# Side-chain changes in a nanobody against a 3-keto-disaccharide hydrolase domain

The target is a 3-keto-disaccharide hydrolase domain-containing protein.

Target sequence: MITKRKLTGLLSCMIILTACGTGNPKQSQERTDMKMKKSSKVEELNTLTDEEKAEGWRLLFNGKDFTGWRGYNKDKVPSAWTIEDNAIKINGSGEGEAGSHDGGDIIYDEKFKNFELKFEWKVSKGGNSGVFYLAREFSDLPIWRSAPEYQILDNENHLDAQLGKDGNRQSASLYDLIPAKPQNSKPWGEWNTGSIIVYKGTVIHKQNGEVVLEYHLWTPEWEEMIENSKFKGWAEMINAGGEERMGYIGLQDHGDDVWFRNIKLKVLD

Starting nanobody, numbered sequentially rather than by an antibody scheme: QLQLVESGGGLVQAGGSMRLSCAASRNISDYYVGWHRQAPGKQRELVAKIAEDVTMYADSVKGRFTISRDNTKNTVYLQMNSLKVEDTAVYYCAAKGDHGRFRYWGQGTQVTVSS

All structures and binding effects described here are computed predictions, not measurements.

## The middle of CDR3

Should I expect D98K to leave predicted binding intact, or change it?

Result: Change it, for the worse. In the starting design, our first parent sequence, the binder's Asp98 forms a salt bridge with target Lys230 and a backbone hydrogen bond to target His254. With lysine there, the candidate has no reliably modelled position on the target. Placing a positive charge beside Lys230 probably turns attraction into repulsion, and Asp98 stays.

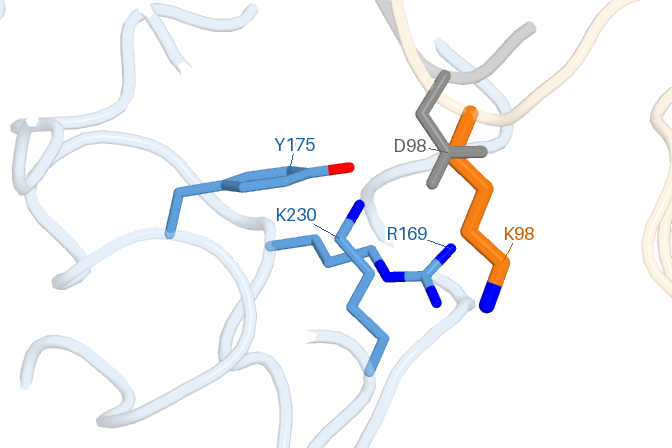
D98K near target Arg169, Tyr175 and Lys230, with the old side chain in gray, the new one in orange and target residues in blue. In every panel, a dashed line is a polar contact in that particular model; only those that persist from model to model count as bonds in the text.

What would you expect if H99A were applied to the binder?

Result: Expect weaker binding, likely. His99, the next residue in CDR3, rests against target Trp144, while the alanine candidate cannot be placed with confidence. A methyl group presumably cannot replace the broad contact that a histidine ring offers a tryptophan. His99 is kept.

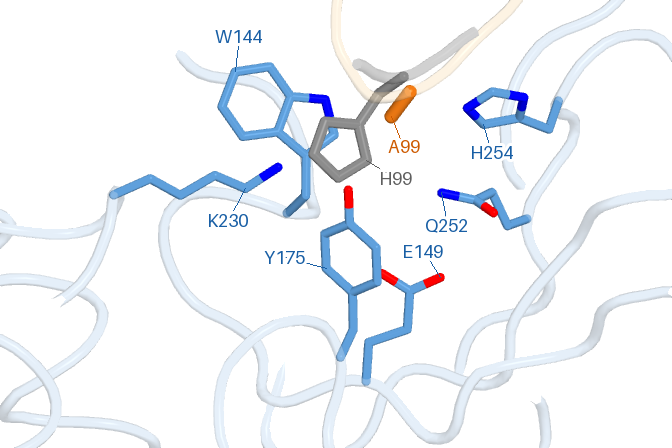
H99A with target residues including Trp144, Tyr175 and His254.

What is the computed verdict on D98T?

Result: Detrimental. Threonine is close to aspartate in size but has no charge to pair with target Lys230, and no dependable complex emerges. Together with D98K, this suggests that avoiding repulsion is not enough and that the negative charge itself matters. The parent sequence stands.

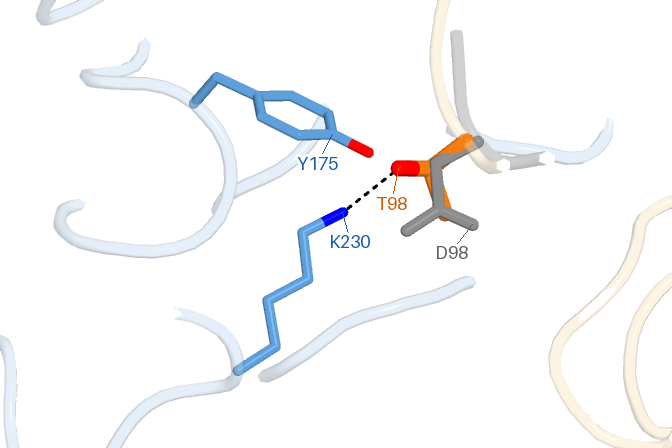
D98T beside target Tyr175 and Lys230.

## The target's Leu159 patch and Lys230 site

Is predicted binding better after M56R, or not?

Result: No, it's worse. Met56 in the binder's CDR2 lies along target Asn157, His158 and Leu159, where a loop runs into a helix. With arginine, the binding arrangement becomes uncertain. Both side chains are long and flexible, but a charged tip may be a poor match for this partly nonpolar surface. Met56 remains.

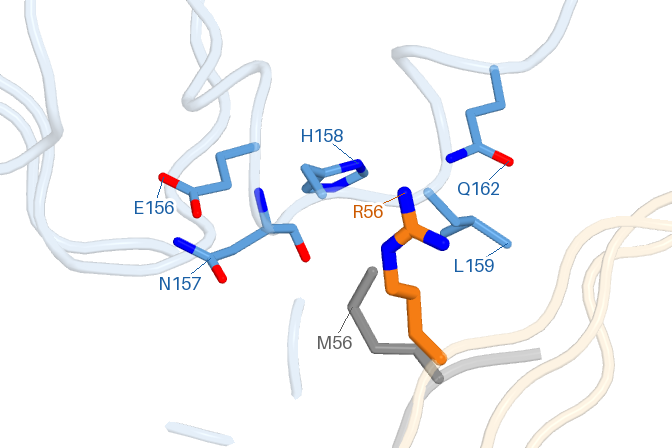
M56R near target Asn157, His158 and Leu159.

Is the Y32F candidate predicted to be a stronger binder?

Result: No, a weaker one. Tyr32 in CDR1 sits against target Leu159, Asp160 and Leu163, and hydrogen-bonds to target Asp160 and Arg169. Phenylalanine lacks only the hydroxyl, yet the candidate has no well-defined binding mode. That points to the hydroxyl's hydrogen bonding as important, and Tyr32 stays.

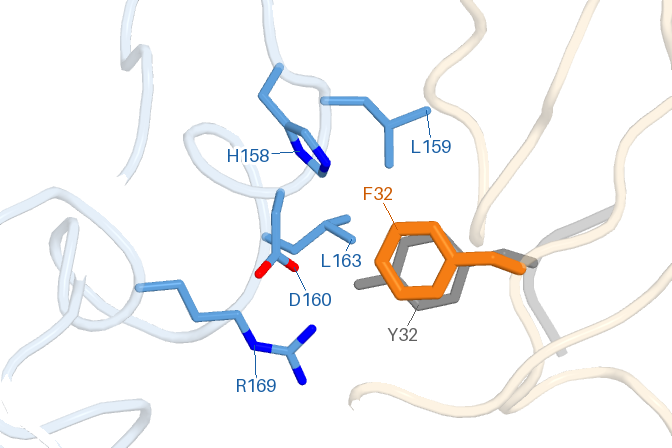
Y32F among target Leu159, Asp160, Leu163 and Arg169.

True or false: compared with the parent sequence, D98E changes predicted binding very little.

Result: False; it improves. The binder's Glu98 keeps the salt bridge to target Lys230 and the backbone hydrogen bond to target His254. It also reaches target Tyr175, leaning on it and forming a hydrogen bond.

Glutamate carries the charge that lysine and threonine lack, on a chain one carbon longer than aspartate's. The added reach appears to outweigh a close approach to the like charge of target Asp176. D98E joins the parent sequence.

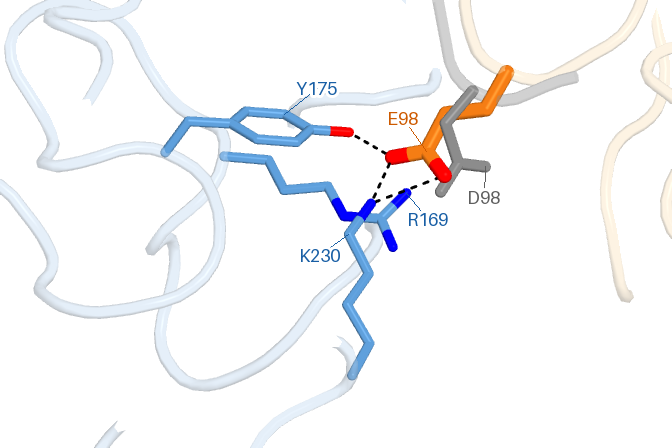
D98E near target Arg169, Tyr175 and Lys230.

Should I expect V54Y to preserve the new parent sequence's modelled binding, or change it?

Result: Change it, much for the worse. Val54 in CDR2 nestles against target Leu159, Gln162 and Leu163. The tyrosine candidate finds no convincing fit, plausibly because its ring is too large for a space that suits valine. The change is dropped.

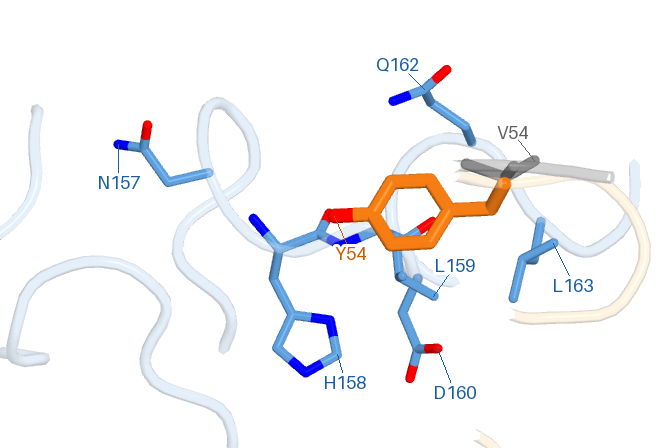
V54Y laid onto the parent sequence's pose, near target Leu159, Gln162 and Leu163.

What would you expect from putting Y32I into the binder?

Result: Expect much weaker binding. In this parent sequence, Tyr32 contacts target Leu159 and Asp160 and hydrogen-bonds to the latter. Isoleucine has neither ring nor hydroxyl, and the binder's placement becomes unreliable. As with phenylalanine, nonpolar bulk alone seems insufficient, so Tyr32 is retained.

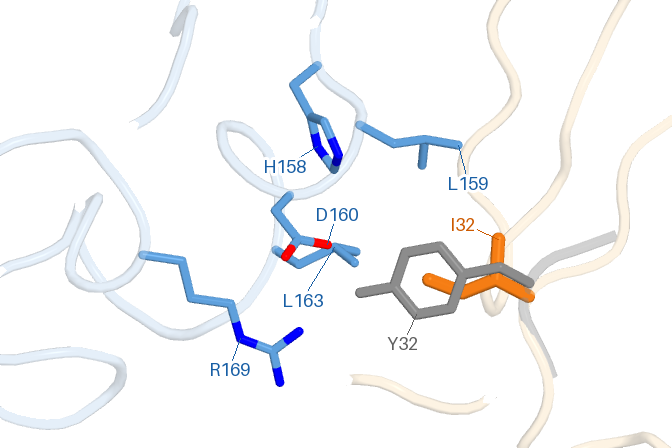
Y32I beside target His158, Leu159 and Asp160.

And the predicted verdict on V54R?

Result: Strongly detrimental. The close fit of the binder's Val54 against target Leu159, Gln162 and Leu163 gives way to a complex too uncertain to interpret. Arginine and tyrosine are both larger and more polar than valine, so this spot probably prefers something compact and nonpolar. Val54 stays.

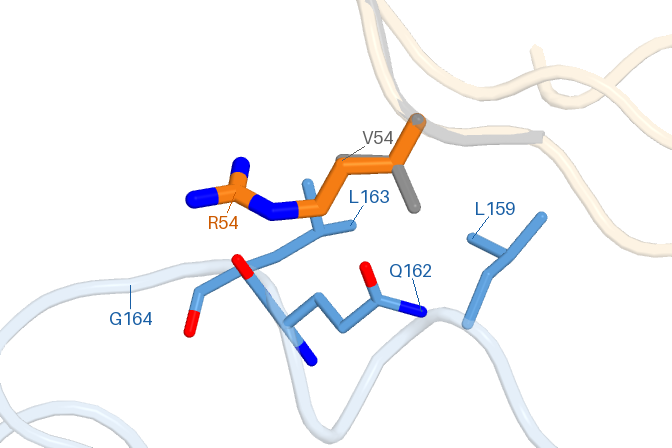
V54R laid onto the parent sequence's pose, with target Leu159, Gln162, Leu163 and Gly164.

## The flanks of CDR3 and the neighboring loops

Is modelled binding better after R101A, or not?

Result: No, it's worse. Arg101 in CDR3 forms a salt bridge with target Asp253, hydrogen-bonds to the backbone of target Asn91 and touches target Gly255. Ala101 instead lies against target Gly96 and Glu97, with a backbone-to-backbone hydrogen bond to Gly96. The binder's framework Arg44 also gains a salt bridge to target Glu95. These new contacts apparently do not repay the loss of the long, charged side chain, and Arg101 is kept.

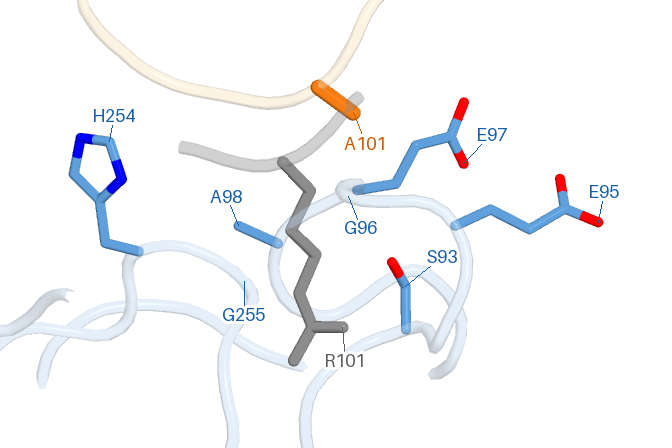
R101A with target Glu95, Gly96, Glu97 and Gly255.

Is the F102Y candidate a stronger binder in the prediction?

Result: Yes, far stronger. Phe102 in CDR3 only grazes target Gly96, and Tyr102 only grazes target Ala98, so direct contacts do not explain the gain.

Elsewhere, the binder's Lys49 and Lys96 gain hydrogen bonds to the backbones of target Asn157 and His254, respectively, and its Tyr32 shifts from target Leu159 to His158. The binder also loses the salt bridge from Asp59 to target Lys125 and the packing of Glu98 against target Tyr175. The added hydroxyl may favor a slightly different seating of the whole nanobody. F102Y is carried forward alongside D98E.

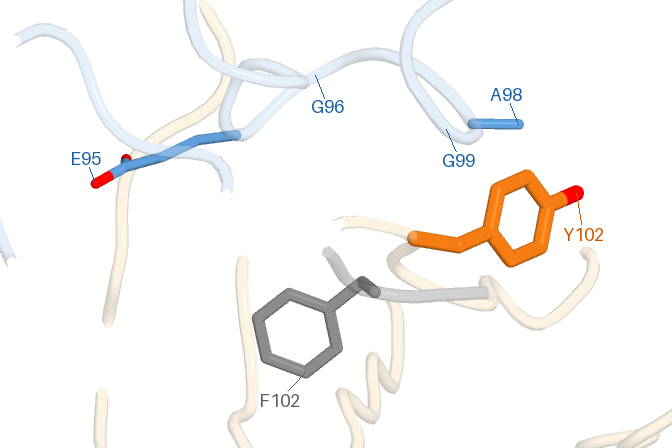
F102Y near target Glu95, Gly96, Ala98 and Gly99.

True or false: on this updated parent sequence, V54Y makes little difference to computed binding.

Result: False; it deteriorates sharply. The binder's Val54 still meets target Leu159, Gln162 and Leu163, and tyrosine again leaves no trustworthy arrangement. The shifts that accompany F102Y seem to have opened no room for a ring here. Val54 remains.

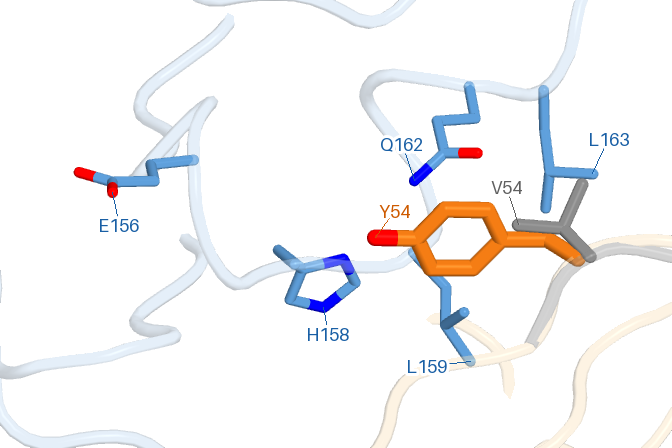
V54Y laid onto the updated parent sequence's pose, near target Leu159, Gln162 and Leu163.

Should I expect K96T to leave predicted binding as it is, or alter it?

Result: Alter it, greatly for the worse. Lys96 in CDR3 lies along target His254 and hydrogen-bonds to both its backbone and its side chain. Thr96, probably too short to reach, makes no lasting target contact. The binder's Arg101 also loses hydrogen bonds to target Asn91 and Ser93, suggesting that Lys96 helps position the rest of the loop. The change is set aside.

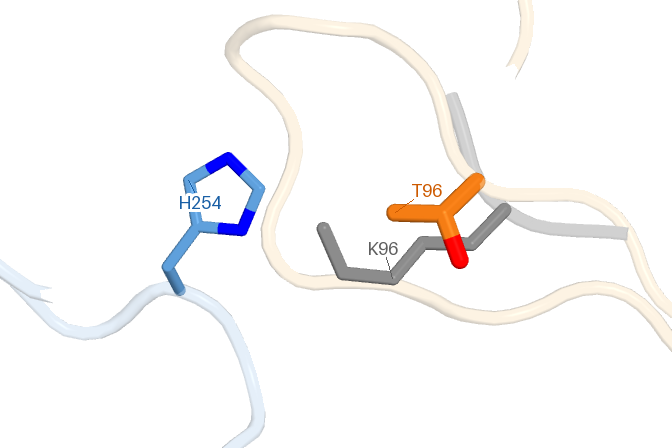
K96T beside target His254.

What would you expect if the binder carried Y102R?

Result: Expect stronger binding, probably. The binder's Tyr102 just brushes target Ala98, and Arg102 has no consistent contact with the target. Its neighbor Arg103, however, gains a salt bridge to target Asp256. As with F102Y, the benefit looks indirect, perhaps because a more polar residue here changes how CDR3 settles. Arg102 replaces Tyr102 in the parent sequence.

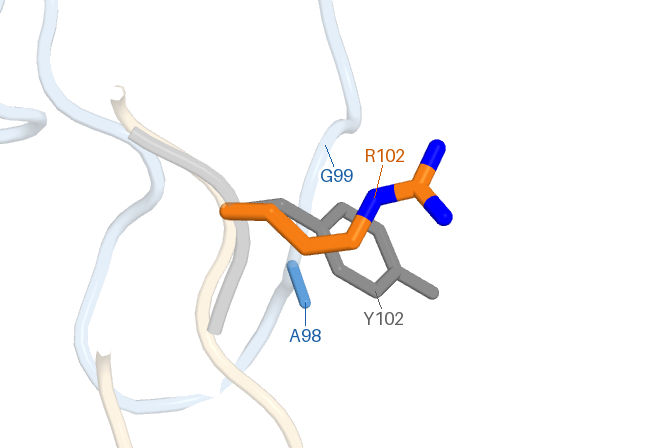
Y102R near target Ala98 and Gly99.

What is the modelled verdict on Y32S?

Result: Highly detrimental. The binder's Tyr32 now rests on target His158 and Asp160 and hydrogen-bonds to Asp160, whereas Ser32 holds no stable contact. Binder Glu52 gains a salt bridge to target Arg169, but binder Lys49 loses its hydrogen bond to the backbone of target Asn157. Read with Y32F and Y32I, this suggests that the site needs both a hydroxyl and a ring to hold it within reach. Tyr32 stays.

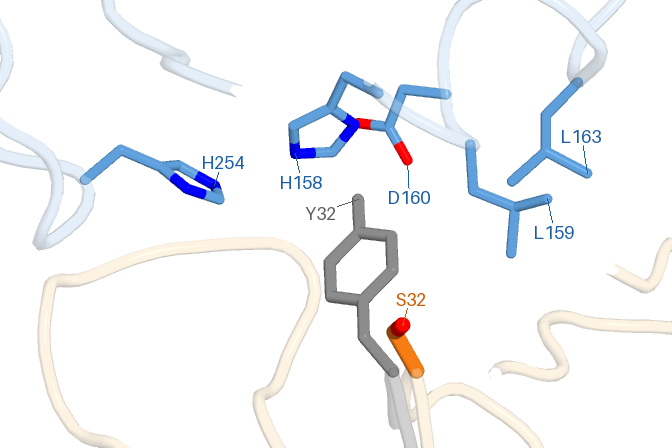
Y32S among target His158, Leu159, Asp160 and Leu163.

## Around target Asp253 and Asp256

Is computed binding better after R103Q, or not?

Result: No, it's worse. Arg103 in CDR3 pairs with target Asp256 and hydrogen-bonds to the backbone of target Gly94. Neutral Gln103 merely skims target Ser93, Glu95 and Ala98.

The binder's Lys96 picks up a salt bridge to Asp256 but gives up its packing and side-chain hydrogen bond with target His254. Binder Lys49 also loses its bond to the backbone of target Asn157. One reading is that Arg103 satisfies Asp256 and so leaves Lys96 free for His254. Arg103 is kept.

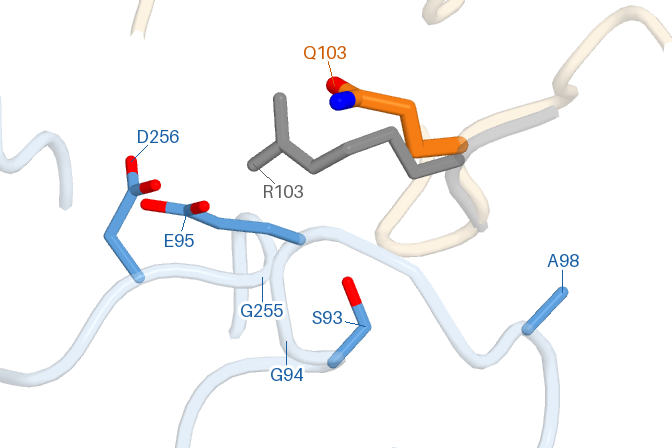
R103Q with target Ser93, Gly94, Glu95, Ala98 and Asp256.

Is the R101Q candidate expected to bind more strongly?

Result: No, far more weakly. The binder's Arg101 forms a salt bridge with target Asp253, presses against target Gly103 and Asp253, and makes hydrogen bonds to target Asn91 and Ser93. Gln101 retains only the packing against Asp253, and binder Lys96 loses its packing against target His254. Since alanine also falls short here, arginine's combination of charge and reach seems to be what counts. The parent sequence stands.

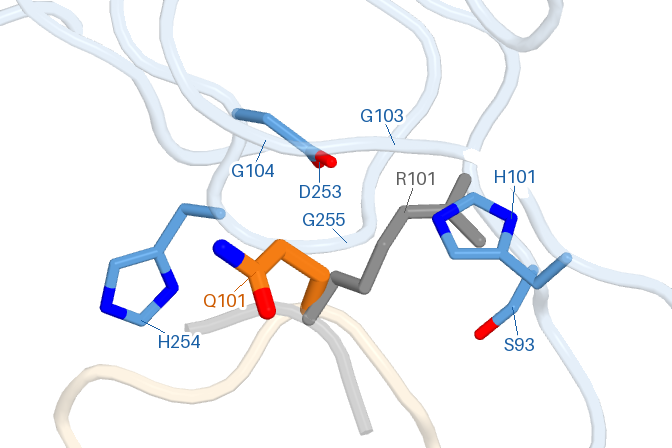
R101Q near target Ser93, Gly103, Asp253 and His254.

## The interface as a whole

The best design carries D98E+F102R relative to the start, and its predicted binding is far better, with a confidently modelled interface.

Final sequence: QLQLVESGGGLVQAGGSMRLSCAASRNISDYYVGWHRQAPGKQRELVAKIAEDVTMYADSVKGRFTISRDNTKNTVYLQMNSLKVEDTAVYYCAAKGEHGRRRYWGQGTQVTVSS

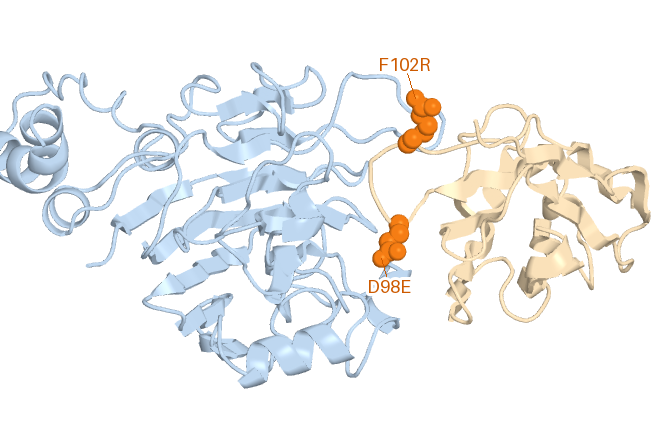
The final complex, with the target in pale blue, the binder in pale orange and the side chains that differ from the start as orange spheres.

In CDR3, the predictions favor long side chains with charges matched to the target. That means glutamate at binder position 98 for target Lys230 and Tyr175, and arginines at 101 and 103 for target Asp253 and Asp256. They also favor keeping Lys96 against target His254 and the His99 ring against target Trp144. At binder position 102, arginine ranks above tyrosine and tyrosine above phenylalanine, although direct contacts do not explain that order.

On the target patch from Asn157 to Leu163, the predictions favor a close fit. The binder's Tyr32 supplies a ring and a hydroxyl for target Asp160, compact Val54 sits against the target's two leucines, and uncharged Met56 lies alongside.

The changes to avoid in the binder, by these predictions, are bulky residues at 54, arginine at 56, loss of the ring or hydroxyl at 32, short side chains at 96 or 99, and removal of the matching charge at 98, 101 or 103.